Nanobody mutations against 2'-5' RNA ligase, round by round

The target is a bacterial 2'-5' RNA ligase, possibly a single domain of it, and the binder is a nanobody of 114 residues.

Target sequence: MEFAQTEKIEQMAQQIIERAQLLQQQKMQQQTQDRPVIVAIDGRCASGKTTLCSFIEQKTGYTVLHLDHFFLQPHQRTPQRLAQPGGNVDYERFWQQVMVPLRQGVSFSYRPYDCSVQQLTDAVEVLPTSIIFVEGSYSCHPALWEGYDLHIFLTVQPTEQLRRIAIRNGQQGLKVFRERWIPLEERYFSAFSVQQRCELCFATD
Starting binder sequence: QVQLVESGGGLVQAGGSLRLSCAASGSLSSNYLTGWYRQAPGKQRELVAAITSSGNTLYADSVKGRFTLSRDNAKNTVYLQMNSLKPEDTAVYYCNVVAPRPYWGQGTQVTVSS

The two are predicted to dock like this:
Amino acid sequence: MEFAQTEKIEQMAQQIIERAQLLQQQKMQQQTQDRPVIVAIDGRCASGKTTLCSFIEQKTGYTVLHLDHFFLQPHQRTPQRLAQPGGNVDYERFWQQVMVPLRQGVSFSYRPYDCSVQQLTDAVEVLPTSIIFVEGSYSCHPALWEGYDLHIFLTVQPTEQLRRIAIRNGQQGLKVFRERWIPLEERYFSAFSVQQRCELCFATD
Amino acid sequence: QVQLVESGGGLVQAGGSLRLSCAASGSLSSNYLTGWYRQAPGKQRELVAAITSSGNTLYADSVKGRFTLSRDNAKNTVYLQMNSLKPEDTAVYYCNVVAPRPYWGQGTQVTVSS
């Protein structure tokens, strides 16, 4: 089920790939560190982040990681934590288990959190490539910002966002996104000016 | 698994020309930025020329107008045509591809005598 035209996704992917490759070229020219270029793709749910990153991964073979593996586990969901903008993400675990080894360019593993079973699942192994993408809403949280070399924001108009969610998740899913997940995202985007701070912004509608 | 082989270096008098080749032993995808870099003794490695994944070319200011980069996709090869060579162009020239697992070749020496 495609939300954006295939041609538009390919054009955005090409721009993103080229920008990341130019950054890696610049780092090689400056030399001193051979660590990967790490790119954040943040943005609104149903804006097409996962589709875009799947295309990038298939076209180039660069590593793509998903921030939705790092939502809080049930025991972490205190009222104080959930009141914070972006507080529903375990950005502490993401930093320690993912960002640190990514910035070292070494292989590592982590256990994804799976919301459907509300627990960590079996470890997955990651082999970093010269360019790495981290995709997901909240990827650019202030606690993670400095870990990235490039910050990208994908957006979609509110009406089209709701339409895509209704198609993808049904009317029951739409109600939950409208009442819970979208407001949480918008609080985070507003509190930290995430869209305005990102170097690149793309609309997928 | 993919290897890059540079060739075409050598000794040449100032004002002369050389053509460097960067050939991939495996499939070299045009999806990746490919660049030529050089390093003279005691100096930092610098970009000379690059061709982007969209086909755009970039040149260092010191070589603009003298060097031309081209790509032959059928041969999996990128060429650097170097004209009007100067002693300052003396260096080891390296090819690099920004692939998931990038490779640097062994380099090819270019020596420009006055």

Structures and outcomes alike are computed, not measured: each effect comes from comparing how a structure prediction model scored the interfaces, and whether any of these designs really binds is unknown. Residues are numbered sequentially along each chain, not by an antibody scheme.

The first round changed three neighbors in the binder's CDR3 at once: P100Q, R101F and P102L. The triple variant was predicted to bind the target more strongly than the starting design, so it became the running best. In the starting design, P100 lay against G61, Y62 and T129 of the target, P102 touched S130, and R101 had no steady contact. Afterwards the Q100 side chain hydrogen-bonded to the backbone of G61, F101 rested on L127 and T129, and L102 reached Q24, M28, D34 and S130. Y32, in CDR1, gave up its contacts with T60. A plausible reason is that nonpolar side chains suit the surface around L127 better than a charged arginine, but the three mutations came together and none can be credited alone.

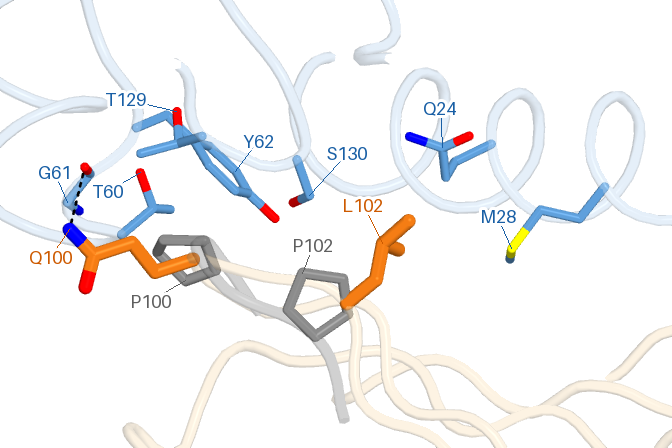
Close-up of P100Q and P102L near target residues Q24, M28, T60, G61, Y62, T129 and S130, with the old side chains gray, the new ones orange and the target's residues blue. Only one of the repeated predictions is pictured each time, with dashes for its possible hydrogen bonds; the text goes by what most predictions agree on, which may be fewer bonds.

Next came L58Y, at the end of CDR2. This variant was expected to associate with the target about as readily as the running best, which stayed as it was. L58 had only grazed L22 of the target, and Y58 made no steady contact at all. Elsewhere, R45 of the binder gained a salt bridge with D34, while T52 lost its contact with L22. With so little resting on L58, swapping one large side chain for another probably had little to disturb.

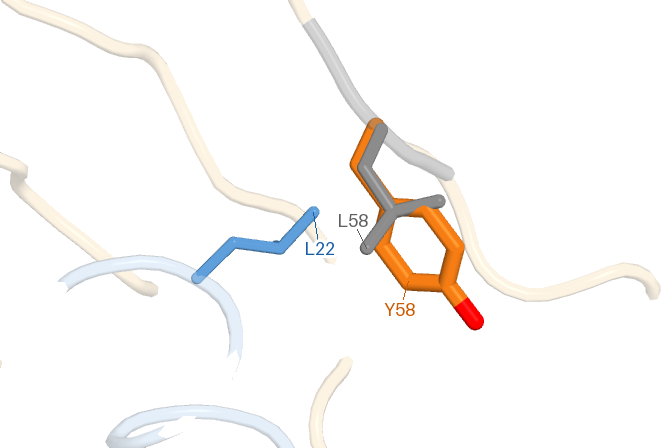
Close-up of L58Y beside target residue L22.

The following round tested Y32Q in CDR1. Its predicted association with the target was on par with the running best, and the mutation was not carried forward. Y32 had touched T60 and Y62 in the starting design, but since the CDR3 changes it had only brushed Q21. Q32 did the same. Y37, a framework residue, lost its contacts with the Q25 side chain, yet the overall prediction hardly moved. The likely lesson is that an aromatic ring is not needed at a position that contributes so little.

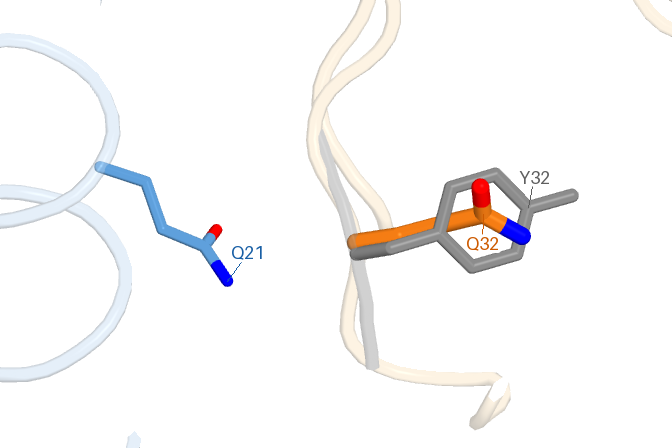
Close-up of Y32Q beside target residue Q21.

L33K, also in CDR1, replaced a nonpolar side chain with a positively charged one. The mutation was predicted to make the binder bind the target far worse, so L33 was kept. In the running best, L33 nestled among Q21, L22 and Q25 on a target helix. For K33 the model found no placement it could trust, so its new contacts cannot be read. A reasonable inference is that a charged side chain pays too high a price where leucine had been sitting against L22.

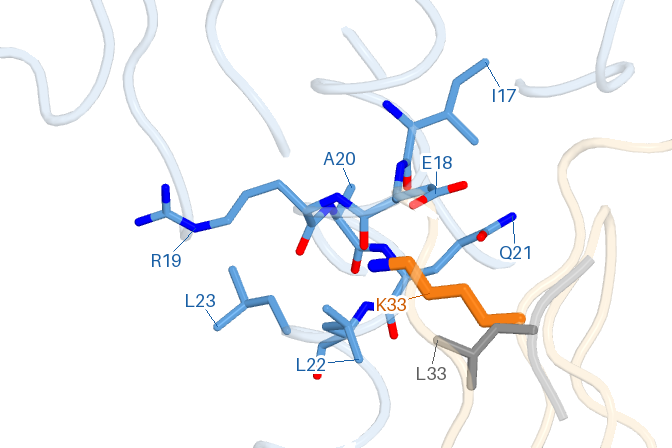
Close-up of L33K, laid onto the earlier design's pose, near target residues I17, E18, R19, A20, Q21, L22 and L23.

Another round combined G35N in CDR1 with S54H and N56Y in CDR2. In simulations of the complex, this variant bound far less favorably than the running best, which remained unchanged. Before the change, G35 lightly touched Q25, N56 was only just in reach of E18, and S54 hydrogen-bonded to E18 through both its backbone and its side chain. No reliable arrangement emerged for the variant. Larger side chains may have upset the close approach to E18, but nothing here separates the three mutations.

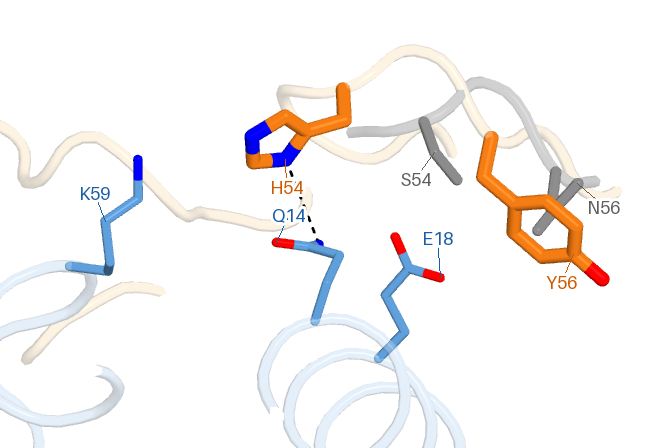
Close-up of S54H and N56Y near target residues Q14, E18 and K59.

The next combination was Y32P in CDR1 with T52Y and S54Y in CDR2. Its binding to the target was predicted to be far weaker than that of the running best, and none of the three was kept. T52 had hydrogen-bonded to E18 and lain against E18 and L22, while S54 held E18 as described above. Again the model gave no dependable pose. Two bulky tyrosines in place of small hydroxyl side chains could plausibly crowd this area. Proline at 32 may also matter: the tolerance seen for Y32Q does not clear it, because proline restricts the backbone and glutamine does not.

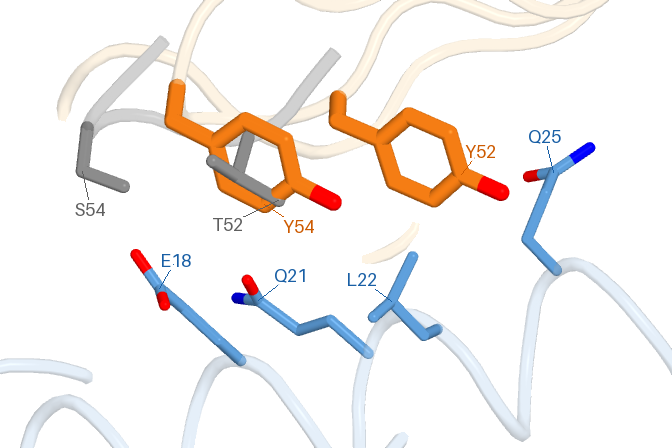
Close-up of T52Y and S54Y near target residues E18, Q21, L22 and Q25.

N56E then changed a single CDR2 residue from neutral to negatively charged. The variant was predicted to associate with the target more readily than the running best and took its place. This is a result to treat with care. N56 had made only slight contact with E18, and E56 put a second negative charge close to that same glutamate, which on simple charge grounds should be unfavorable. The contacts do not explain the gain.

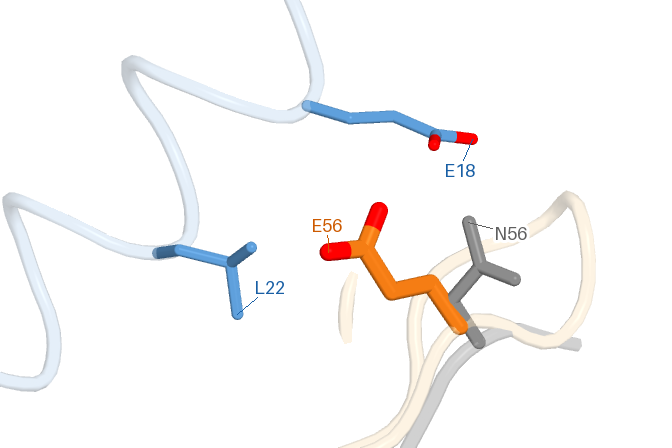
Close-up of N56E near target residues E18 and L22.

S29P, in CDR1, was tried on that new background. For the binder carrying it, association with the target was predicted to be on par with the running best, so S29 stayed. S29 had lightly touched K59 and T60, whereas P29 settled more firmly against T60. That extra contact brought no clear benefit, perhaps because it is small and lies toward the edge of what this loop touches.

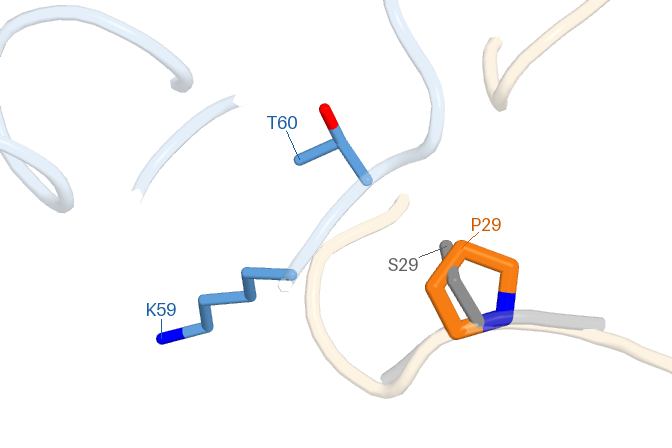
Close-up of S29P near target residues K59 and T60.

T34M placed a longer, nonpolar side chain in CDR1. It was predicted to make the binder bind the target better, and it was carried forward. Neither T34 nor M34 had a steady contact with the target, so any benefit must be indirect. Nearby, S29 came to rest on T60, S30 formed a backbone-to-backbone hydrogen bond with K59, and the N31 side chain now bonded to Q21. In exchange, N31 lost its bond to Q14 and its backbone bond to Q21, and S53 lost its bond to Q14. The loop appears to have resettled, though the contacts do not show why methionine would cause it.

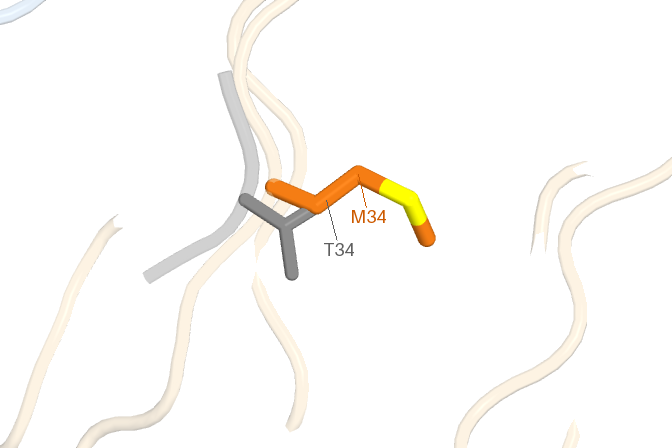
Close-up of T34M, with no target residue close enough to be drawn.

A99V made a small CDR3 side chain slightly larger. In simulations, the variant bound the target less favorably than the running best, and A99 was retained. The backbone hydrogen bond from residue 99 to S130 survived, so the loss lies elsewhere. L102 gave up D34 and S130 and moved onto M28, and S53 lost its bond to E18. The extra bulk of valine probably pushed its neighbors out of place.

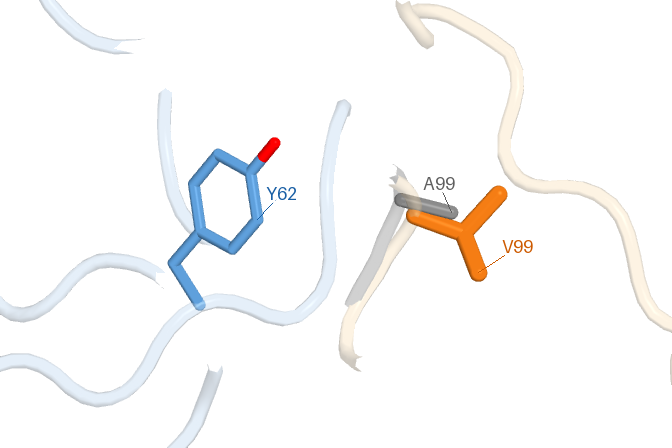
Close-up of A99V near target residue Y62.

A99I went a step larger at the same position. Its binding to the target was predicted to be far weaker than that of the running best, which again stood. The I99 backbone kept its bond to S130 and even added one to Y62. Against that, S30 lost its backbone bond with K59, L47 lost Q25, and S53 lost E18. Taken with valine, this suggests a tight spot where added size costs more than an extra hydrogen bond returns.

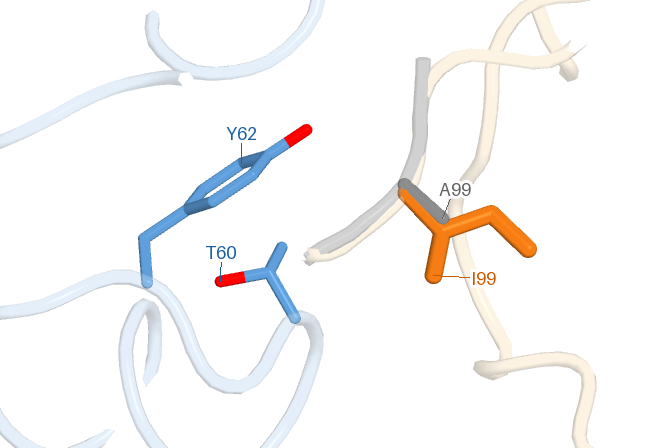
Close-up of A99I near target residues T60 and Y62.

Q100S shortened a polar CDR3 side chain. The variant was expected to associate with the target about as readily as the running best, and Q100 was kept. Q100 had bonded to the backbone of G61 and lain against G61 and T129. The S100 side chain bonded to the backbone of T60 instead, and the backbone bonds to S130 remained. Both residues are polar and can hydrogen-bond, which may be why the exchange was so nearly even.

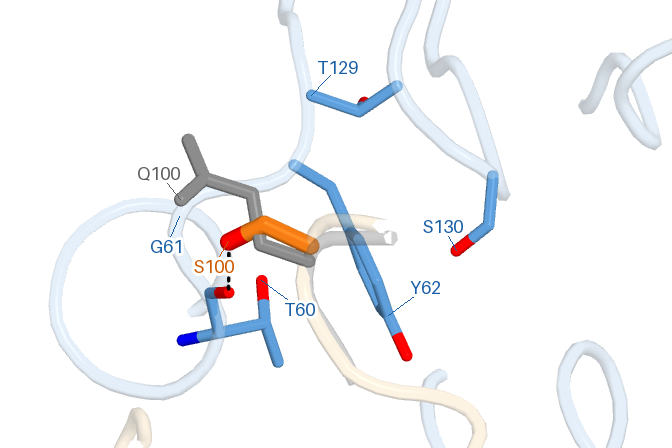
Close-up of Q100S near target residues T60, G61, Y62, T129 and S130.

A further CDR3 round joined A99L, Q100T and L102H. Association with the target was predicted to be strongly disfavored relative to the running best, so all three were dropped. L99 held backbone bonds to Y62 and S130, T100 bonded to the backbone of T60, and H102 bonded to Q24 but lost the touch on D34 and S130 that L102 had supplied. S30 also lost its backbone bond with K59. The size of L99 is a natural suspect given valine and isoleucine, but this round cannot isolate it.

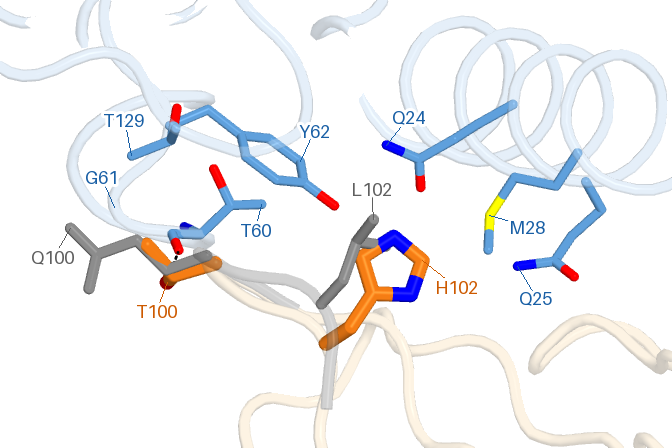
Close-up of Q100T and L102H near target residues Q24, Q25, M28, T60, G61, Y62 and T129.

L33F returned to the CDR1 leucine, this time with a nonpolar but aromatic replacement. It was predicted to make the binder bind the target far worse, and L33 stayed. F33 touched the same three residues, Q21, L22 and Q25, so its own contacts do not reveal the problem. Around it, S29 lost T60 and S30 lost its backbone bond with K59. The larger ring may fit poorly where leucine fits well.

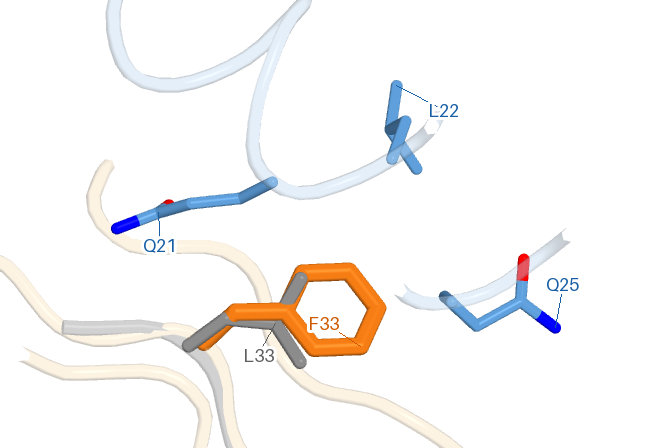
Close-up of L33F near target residues Q21, L22 and Q25.

Another triple combined T52K in CDR2 with N96Q and A99K in CDR3. In simulations of the complex, it bound the target far less favorably than the running best, which was left unchanged. T52 had contacted E18 and L22, N96 had hydrogen-bonded to Q25, and the A99 backbone had bonded to S130. No trustworthy pose came out for the variant. A lysine near E18 might have looked attractive on charge alone, but any such benefit did not rescue the combination, and a long side chain at 99 fits the earlier pattern of trouble with size.

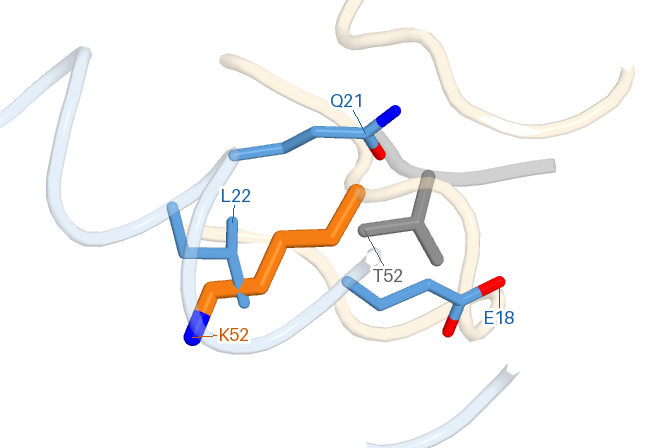
Close-up of T52K, laid onto the earlier design's pose, near target residues E18, Q21 and L22.

The best design overall is therefore the one that carries P100Q, R101F, P102L, N56E and T34M, and it is predicted to bind far better than the starting design.

Best binder sequence: QVQLVESGGGLVQAGGSLRLSCAASGSLSSNYLMGWYRQAPGKQRELVAAITSSGETLYADSVKGRFTLSRDNAKNTVYLQMNSLKPEDTAVYYCNVVAQFLYWGQGTQVTVSS

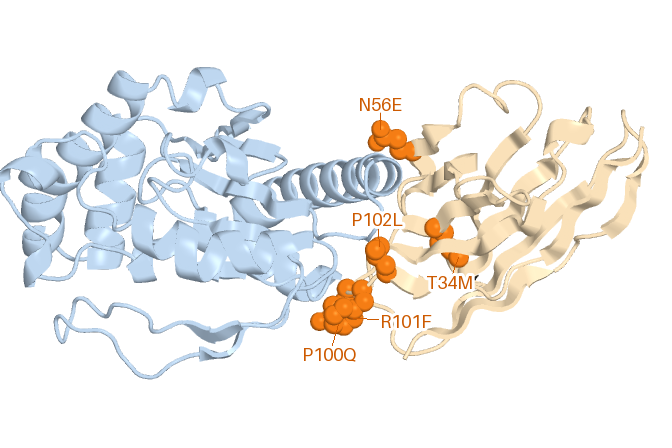
The whole complex, with the target pale blue, the binder pale orange and the side chains that differ from the starting design shown as orange spheres.

What does this target seem to want from a binder? The predictions favor leucine at 33, set against Q21, L22 and Q25, since both a charged and an aromatic replacement did far worse. They favor alanine at 99, where valine was worse and isoleucine far worse. At 100 they favor a polar side chain, with glutamine and serine nearly equal, and at 101 and 102 the nonpolar phenylalanine and leucine, though these arrived together with Q100 and their shares are unknown. In CDR2, small hydroxyl residues at 52 and 54 hold E18, and it seems wise to keep them, although their replacements failed only in combinations. Glutamate at 56 and methionine at 34 are also favored, for reasons the contacts leave open. Positions 29, 32 and 58 tolerated the single changes tried and look like poor places to seek large gains. Above all, the predictions advise against adding bulk at 99 or altering L33, and against changing several contact residues at once if the aim is to learn which one matters.